# An antibody Fv against NAD(P)H-quinone oxidoreductase subunit O

The target is subunit O of NAD(P)H-quinone oxidoreductase from the cyanobacterium Synechococcus elongatus.

Target sequence: MAAALKKGSLVRAIAEQLQGSVELLASDGRIPSYVLETNGEILDIKGDYALVRFSRPTPNVWLRLDQLQSAA

The site centres on Val22 to Tyr34, where a helix bearing Leu24, Leu25 and Ala26 leads into a loop containing Asp28, Gly29 and Arg30. It also includes a second loop, Arg56 to Asn60, and the strand residues Lys46, Tyr49 and Trp62.

Starting Fv: VH: QVQLVQSGAEVKKPGASVKVSCKASGYTFTESLINWMRQAPGQGLEWMGWILPYSGLQTYADKFQGRVTFTLDTSISTAYMELSRLRSDDTAVYYCARRNRIDDEDIFLTDIWGQGTLVTVSS VL: DVVMTQSPLSLPVTLGQPASISCRSSQSLVDGEGFSYLHWYLQKPGQSPQLLIYLASNRFSGVPDRFSGSGSGTDFTLKISRVEAEDVGVYYCMQVFQLPKTFGQGTKLEIK

Folding the sequences together gives this model.
């Protein structure tokens, strides 16, 4: 079942889907390794992309919806 | 040689629009994000937003929402910024700048800037 | 928005002497791995900005080793160990931790 992801959804990044992803270009700097190990909350959705805030401090991260899974 | 070359200076009247071009060379256009910044005369730098050429995803700083549009022509490796309903306080040098991966790591930096485009808005 | 405050805004320096520029952010810029998302740029007269220091303390390729960056979280410093004539220009810190990306006001370095 593909639960609809929306603003406020708790999510987790799918590590296999991030390899080689250009979406990591959305912020200057780096993506902390713990992004793959912590839950995040969707703050906004634009088309096929979500802005995600992870439970540990991270820069702003835009990821495709197909790179995220529900962490309910 | 990585290069961003911008279009020439523009003089506009209040209420008009301006479209600044930014042509990329020396790298794969779709692998880098394009930021847009501006700098009013004698003032500091202000970030306007970015566009991701791979997907067309774009974000604007709130103050420009509704007046600025970023577009692309990937066939000629060119990004565009259009600012509408110009006011005198939009007089500035406008810069494009790429964000790219460095050092074969997942570190991404705004490393190359265009030469700037002066837009003067006067009656 | 994250406010970036630089000091001093004007910095006259004698050739060969050290220079130090401070940058403070209104919010923390550090991640859980200790990286601070703060960059330093130099805009030489008549030129576009060029990157000097990234992630608070790393020199960008081609930047002379007389430039160094330090600090974490909210307080950052750029140092030039011995100022040369080519160092004249306006120095900006920029935070890239949150959107919108924001710059300090700039520090104009001049040779006195």
């Amino acid at each position: 079942m593909a639960a609809a992801l929306k603003k406020g959804s708790l999510v987790r990044a799918i590590a296999e889907q991030l390899q080689g992803s250009v979406e990591l270009l959305a912020s200057d700097g780096r993506i902390p390794s713990y992004v793959l190990e912590t839950n995040g909350e969707i703050l906004d959705i634009k088309g096929d992309y979500a802005l995600v805030r992870f439970s540990r401090p991270t820069p702003n991260v835009w990821l495709r919806l197909d790179q995220l899974q529900s962490a309910a | 040689q990585v290069q961003l070359v911008q279009s020439g200076a523009e003089v506009k009247k209040p209420g008009a629009s301006v479209k600044v071009s930014c042509k990329a060379s020396g790298y794969t256009f779709t692998e880098s994000l394009i930021n847009w910044m501006r700098q009013a005369p004698g003032q500091g730098l202000e970030w306007m937003g970015w566009i991701l050429p791979y997907s067309g995803l774009q974000t604007y700083a709130d103050k420009f929402q509704g007046r600025v549009t970023f577009t692309l022509d990937t066939s000629i490796s060119t990004a565009y910024m259009e600012l509408s309903r110009l006011r005198s306080d939009d007089t500035a040098v406008y810069y494009c700048a790429r964000r790219n991966r460095i050092d074969d790591e997942d570190i991404f930096l705004t490393d190359i800037w265009g030469q700037g485009t002066l837009v003067t808005v006067s009656s | 928005d994250v406010v970036m405050t630089q000091s001093p805004l004007s910095l006259p320096v004698t050739l060969g002497q050290p220079a130090s520029i401070s940058c403070r952010s209104s919010q923390s810029l550090v991640d859980g791995e200790g990286f601070s998302y703060l960059h330093w740029y130099l805009q030489k007269p008549g030129q576009s900005p060029q990157l000097l220091i990234y992630l608070a303390s790393n020199r960008f390729s081609g930047v002379p080793d007389r430039f160094s960056g330090s600090g974490s979280g909210t307080d950052f410093t750029l140092k030039i160990s011995r100022v040369e004539a080519e160092d004249v220009g306006v120095y900006y810190c920029m935070q890239v931790f949150q959107l919108p990306k924001t710059f300090g006001q700039g520090t104009k370095l001049e040779i006195k």

Binder residues are marked VH or VL and numbered sequentially along each chain; unmarked residues belong to the target. Each trial mutates the incumbent, the best design so far. Every structure and binding outcome here is computed rather than measured.

## The heavy chain along the helix and central loop

Q: Trial 1 combines VH S55N/R99Q with VL L99G. VH Ser55 hydrogen-bonds to Tyr49, and VL Leu99 grazes Asn60 and Trp62. VH Arg99 forms a salt bridge with Asp28 and hydrogen-bonds to the Leu25 and Ser27 backbones. How does predicted affinity compare with the incumbent's?

A: It matches closely, so the starting design stays. VH Asn55 keeps the Tyr49 bond, VH Gln99 hydrogen-bonds to Asp28 and the Leu25 backbone, and VL Gly99 makes no lasting contact. A neutral hydrogen bond may be able to replace the salt bridge.

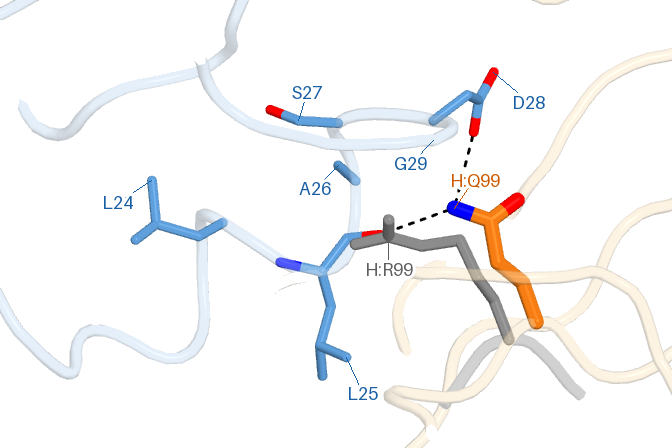
VH R99Q beside Leu25, Ser27 and Asp28, with the old side chain gray, the new one orange and target residues blue. Each close-up shows one of several predicted models, with close polar atoms joined by dashes; the text goes by what most predictions agree on, which may be fewer bonds.

Q: Trial 2 makes VH L52F, replacing a CDR-H2 leucine that rests on Leu25. Is it a help, a hindrance, or neither?

A: Neither, really, in the prediction, and it is set aside. The ring reaches both Leu25 and Ala26, but VH Trp50 loses Ala26. The added bulk seems mainly to redistribute the packing.

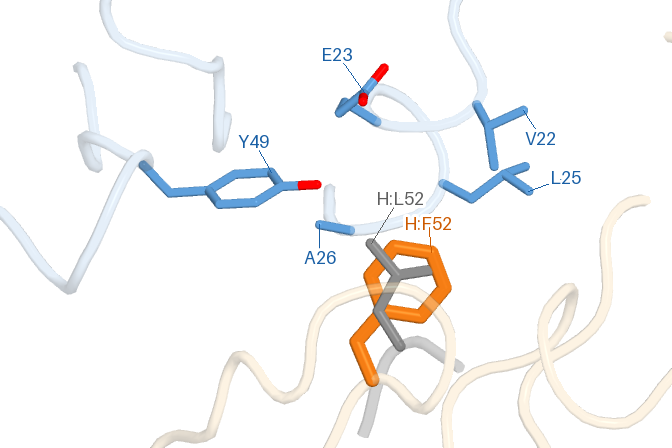
VH L52F near Val22, Leu25, Ala26 and Tyr49.

Q: Trial 3 makes VH D106W in CDR-H3, where the aspartate only brushes Gly29, Arg30 and Ile31. Keep or toss?

A: Either. Predicted binding is essentially unaffected, so the incumbent stays. The tryptophan lies against Leu24 and Ile31 and forms a backbone hydrogen bond with Ile31. Losses elsewhere, including the bond from VH Thr110 to Asp28, may offset this hydrophobic contact.

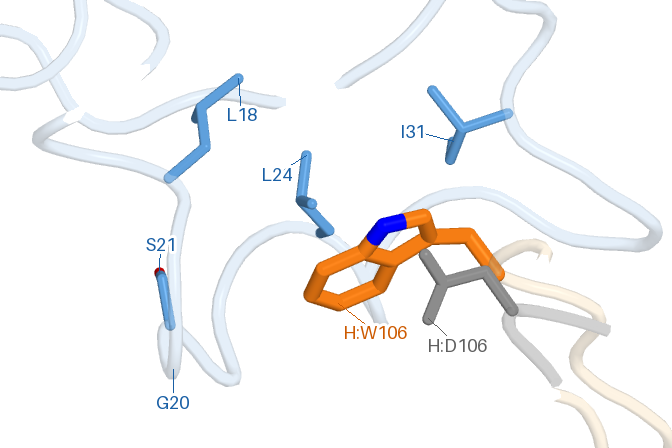
VH D106W beside Leu24 and Ile31.

Q: Trial 4 joins VH R99T/D106W to VL L99S. This replaces the arginine paired with Asp28 and two residues that skim the target, near Ile31 and Asn60 respectively. How does the variant compare?

A: Its computed affinity is about the same, and nothing is carried forward. The pose shifts: VH Trp106 now meets Ser27, Pro32, Val35, Val61 and Leu63, hydrogen-bonding to Ser27 and the Arg30 backbone. Neither VH Thr99 nor VL Ser99 holds a consistent contact. The tryptophan might compensate for the missing arginine, though this trial cannot separate them.

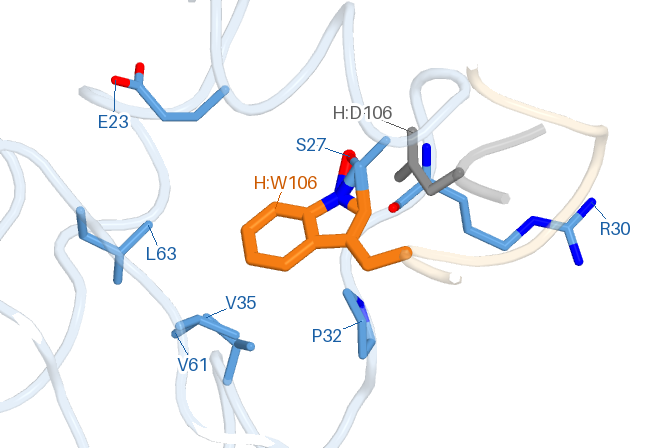
VH D106W among Ser27, Pro32, Val35, Val61 and Leu63, with the old binder laid onto the new pose.

## The strands and the second loop

Q: Trial 5 combines VH W50V/L57E with VL F97M. VH Trp50 touches Ala26 and Trp62, VH Leu57 touches Lys46, Tyr49 and Trp62, and VL Phe97 covers Pro57 to Pro59. What is the verdict: help, hindrance, or neither?

A: Neither, by the prediction, so the incumbent stands. VH Val50 scarcely reaches Ala26, and VH Glu57 lies against Gly47 and Tyr49 without forming a salt bridge to Lys46. VL Met97 preserves the loop packing, and both it and VL Gln98 gain hydrogen bonds to Asn60. Light-chain gains plausibly balance heavy-chain losses.

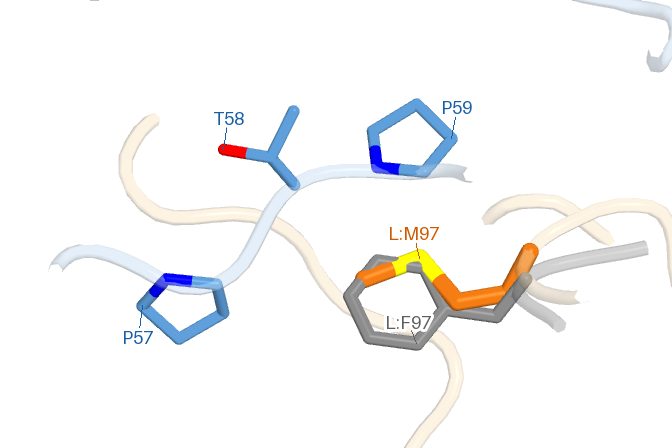
VL F97M against Pro57, Thr58 and Pro59.

## CDR-L1 and CDR-H1

Q: Trial 6 makes VL Y37E. This CDR-L1 tyrosine sits against Gly29, Arg30 and Pro59 and hydrogen-bonds to the Arg30 backbone. Keep or toss?

A: Toss; predicted binding worsens greatly. No reliable pose emerges, so the new contacts are unknown. Glutamate might seem a natural partner for Arg30, but it probably cannot replace a ring that spans two target loops.

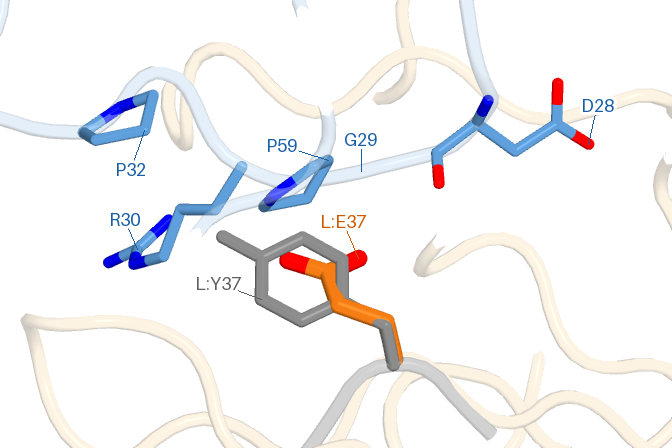
VL Y37E near Gly29, Arg30 and Pro59.

Q: Trial 7 makes VL Y37I, replacing the same tyrosine against Gly29, Arg30 and Pro59. How does it compare with the incumbent?

A: It falls short in predicted affinity and is dropped. Its pose is too uncertain to interpret. Isoleucine is shorter and has neither ring nor hydroxyl, which suggests that hydrophobicity alone is insufficient here.

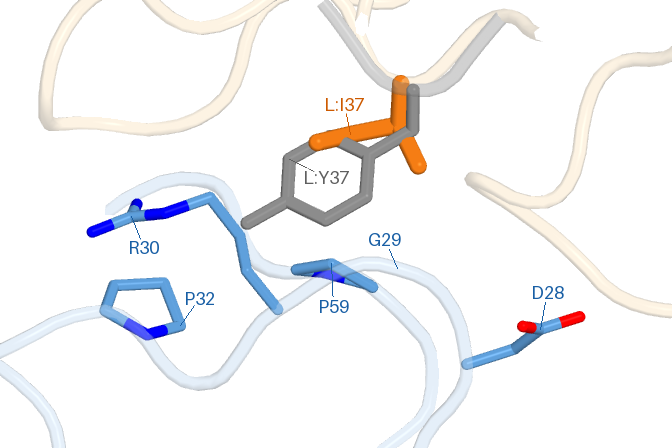
VL Y37I near Gly29, Arg30 and Pro59.

Q: Trial 8 makes VH L33Y in CDR-H1, where leucine touches Ala26. Does it help, hinder, or do neither?

A: It hinders predicted binding and is discarded. The complex cannot be modelled with confidence, but one possible reason is that tyrosine is too bulky to sit this close to the helix.

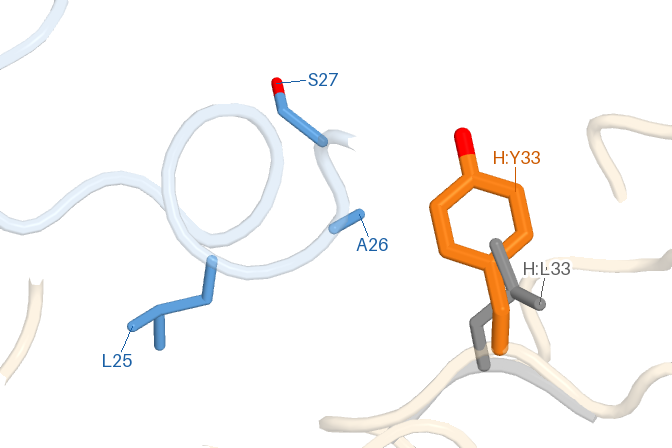
VH L33Y beside Leu25, Ala26 and Ser27.

## CDR-H2 and the two CDR3 loops

Q: Trial 9 makes VH S55N/R99Q/D106W. The serine hydrogen-bonds to Tyr49, the arginine holds Leu25, Ser27 and Asp28, and the aspartate grazes Gly29 to Ile31. Keep or toss?

A: Either; modelled binding hardly moves, and the starting design remains. VH Asn55 retains Tyr49, and VH Gln99 bonds to the Leu25 and Ser27 backbones. VH Trp106 contacts Leu24, Ile31 and Leu36, while VH Trp50 and VH Leu57 both lose Trp62. Again, gains and losses appear to cancel.

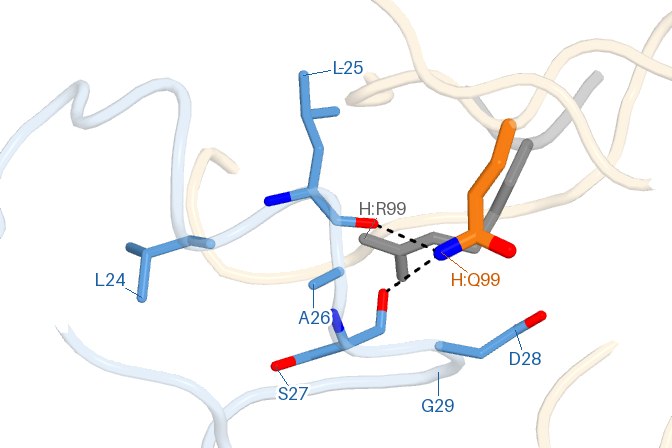
VH R99Q near Leu25, Ser27 and Asp28.

Q: Trial 10 combines VH T59I/F108Y with VL V96A. VH Thr59 scarcely reaches Lys46 and Trp62. VH Phe108 rests on Leu24 and Leu25, with a backbone bond to Gly29. VL Val96 touches Asp28, and its backbone bonds to Ser27. How does this variant compare?

A: It outperforms the incumbent in predicted affinity, and all three mutations carry forward. VH Ile59 settles against Lys46 and Trp62. VH Tyr108 keeps Leu25 and Gly29 but loses Leu24, and VL Ala96 adds packing against Ser27. Isoleucine plausibly suits the tryptophan ring and the lysine's hydrocarbon stem, but this trial cannot credit any single mutation.

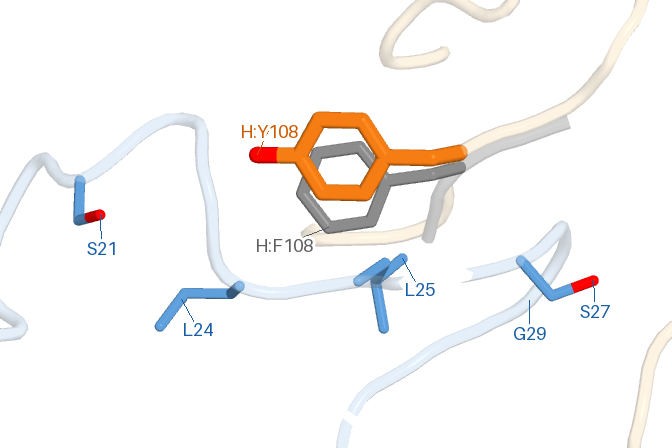
VH F108Y near Leu24, Leu25 and Gly29.

Q: Trial 11 makes VH S55I, replacing a serine that both touches and hydrogen-bonds to Tyr49. A help, a hindrance, or neither?

A: Neither, as computed, so the serine stays. Isoleucine keeps the packing without the hydrogen bond, and VH Leu52 also reaches Tyr49. Nonpolar contact seems an adequate substitute here.

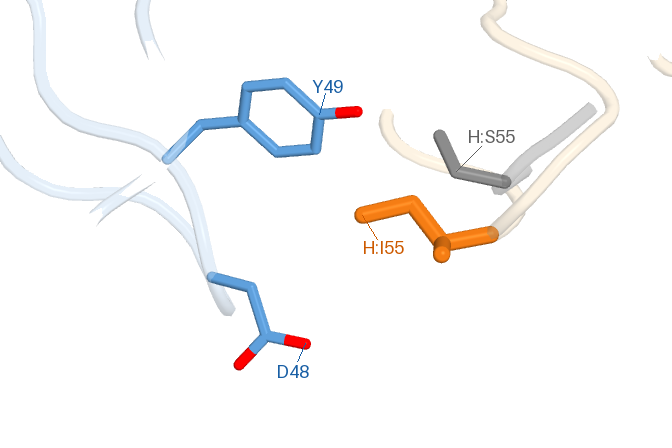
VH S55I beside Asp48 and Tyr49.

Q: Trial 12 makes VL L99G alone. In the current incumbent, this CDR-L3 leucine hydrogen-bonds to Asn60 through its backbone. Keep or toss?

A: Keep; predicted binding improves, making this the incumbent. The glycine has no persistent contact in this model, and CDR-L1 loses interactions with Arg30, Arg56 and Pro57, so the contacts do not explain the gain. Glycine may let CDR-L3 adopt a less strained shape. In trial 1, the accompanying mutations or the different background may have hidden that benefit.

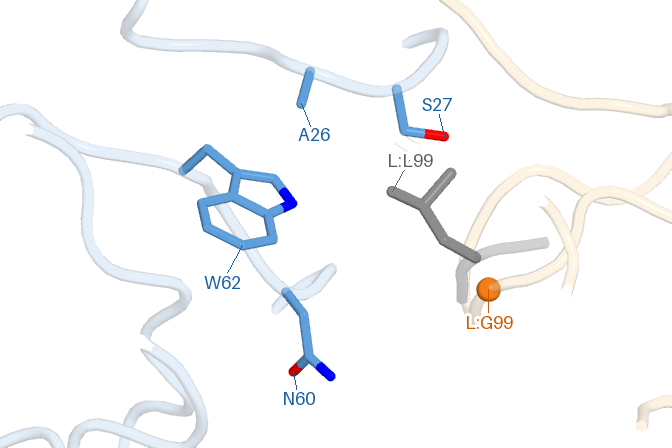
VL L99G near Asn60 and Trp62.

## Around Asp28 and Gly29

Q: Trial 13 makes VL A96V, restoring the starting residue. The alanine touches Asp28, and its backbone bonds to Ser27. How does the reversion compare with the incumbent?

A: It slightly outperforms it in predicted affinity and is adopted. Valine keeps Asp28 but loses the Ser27 bond. Among other shifts, VH Arg99 regains its Asp28 salt bridge, VH Tyr54 meets Val22, and VH Tyr108 meets Leu24, perhaps reflecting a small reseating. The alanine therefore probably does not account for trial 10's gain.

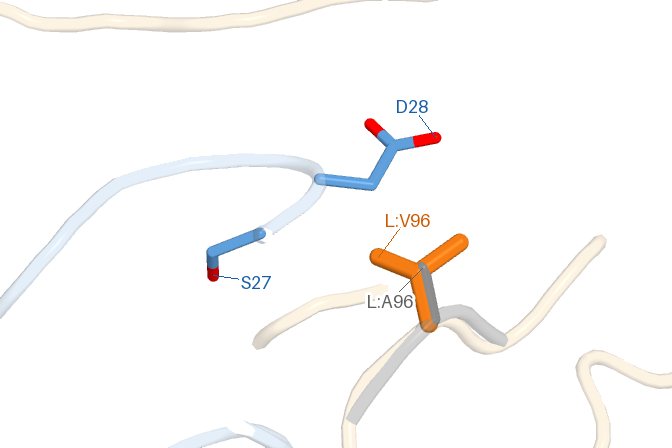
VL A96V beside Ser27 and Asp28.

Q: Trial 14 makes VH Q58T/R99T/Y108F. The glutamine brushes Lys46, the arginine holds Asp28 and the Leu25 backbone, and the tyrosine contacts Leu24, Leu25 and Gly29. Is the set a help, a hindrance, or neither?

A: Neither, really; predicted binding is level and the incumbent stays. VH Thr58 still only brushes Lys46, and VH Thr99 gives up the salt bridge. VH Phe108 spreads over Leu24, Leu25 and Gly29 to Ile31, while VH Arg101 bonds to the Gly20 and Ser21 backbones. These additions may make up for the loss.

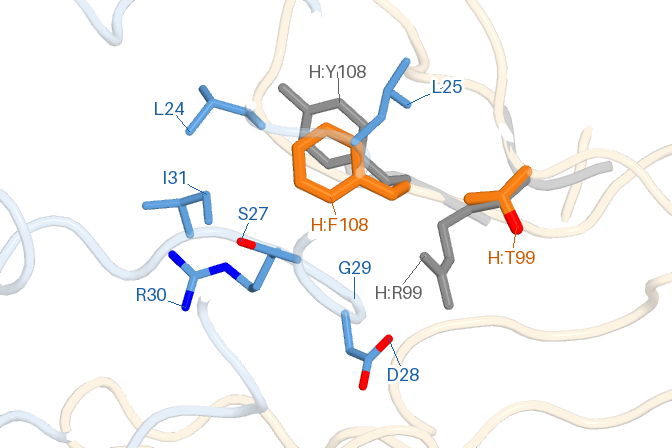
VH R99T/Y108F near Leu24, Leu25, Asp28 and Gly29 to Ile31.

Q: Trial 15 makes VL Y37K. The tyrosine still lies against Gly29, Arg30 and Pro59, bonded to the Arg30 backbone. Keep or toss?

A: Toss; predicted binding worsens sharply, and no dependable pose is found. Lysine lacks the ring's flat surface and may also repel Arg30. Since acidic, aliphatic and basic replacements all fare worse, losing the tyrosine itself is the likeliest shared cause.

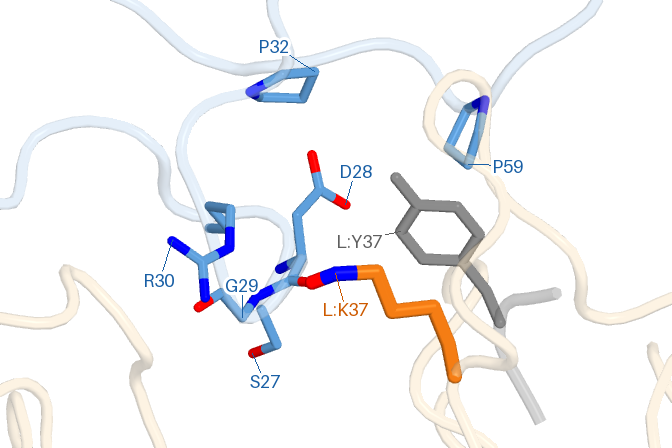
VL Y37K near Asp28, Gly29, Arg30 and Pro59.

## The whole interface

The best design comes from trial 13 and carries VH T59I/F108Y and VL L99G. It is predicted to bind far better than the start, with moderate confidence in the modelled interface.

Final Fv: VH: QVQLVQSGAEVKKPGASVKVSCKASGYTFTESLINWMRQAPGQGLEWMGWILPYSGLQIYADKFQGRVTFTLDTSISTAYMELSRLRSDDTAVYYCARRNRIDDEDIYLTDIWGQGTLVTVSS VL: DVVMTQSPLSLPVTLGQPASISCRSSQSLVDGEGFSYLHWYLQKPGQSPQLLIYLASNRFSGVPDRFSGSGSGTDFTLKISRVEAEDVGVYYCMQVFQGPKTFGQGTKLEIK

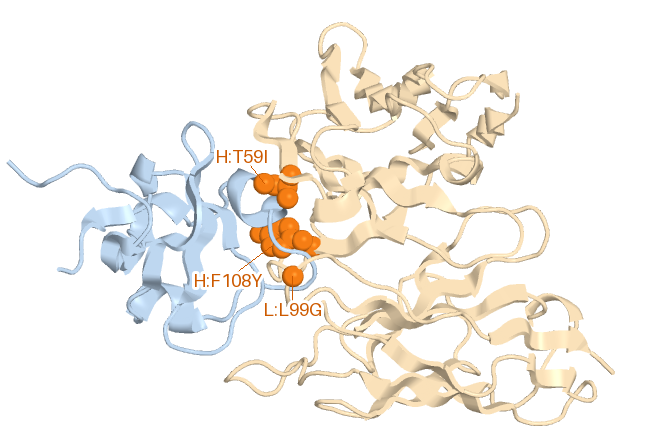
The final complex, with the target pale blue, the binder pale orange and side chains that differ from the start as orange spheres.

The predictions most clearly favor tyrosine at VL 37, bridging Gly29 and Arg30 to Pro59. Nearby, the acidic VL Asp31 and VL Glu33 pair with Arg30, although neither is tested by mutation. The favored design also has hydrophobic packing: an aromatic ring at VH 108 on Leu24 and Leu25, VL Phe97 on Pro57 to Pro59, and VH Ile59 on Lys46 and Trp62, whose individual contribution is not isolated. In CDR-L3, the predictions prefer glycine at VL 99, whose backbone bonds to Asn60 in the final model, and slightly prefer valine to alanine at VL 96.

VH 52, 55 and 106 tolerate larger side chains without predicted gain, and the salt bridge from VH Arg99 appears replaceable in the combinations tried. The changes the predictions argue against are glutamate, isoleucine or lysine at VL 37, and a bulky tyrosine at VH 33 beside Ala26.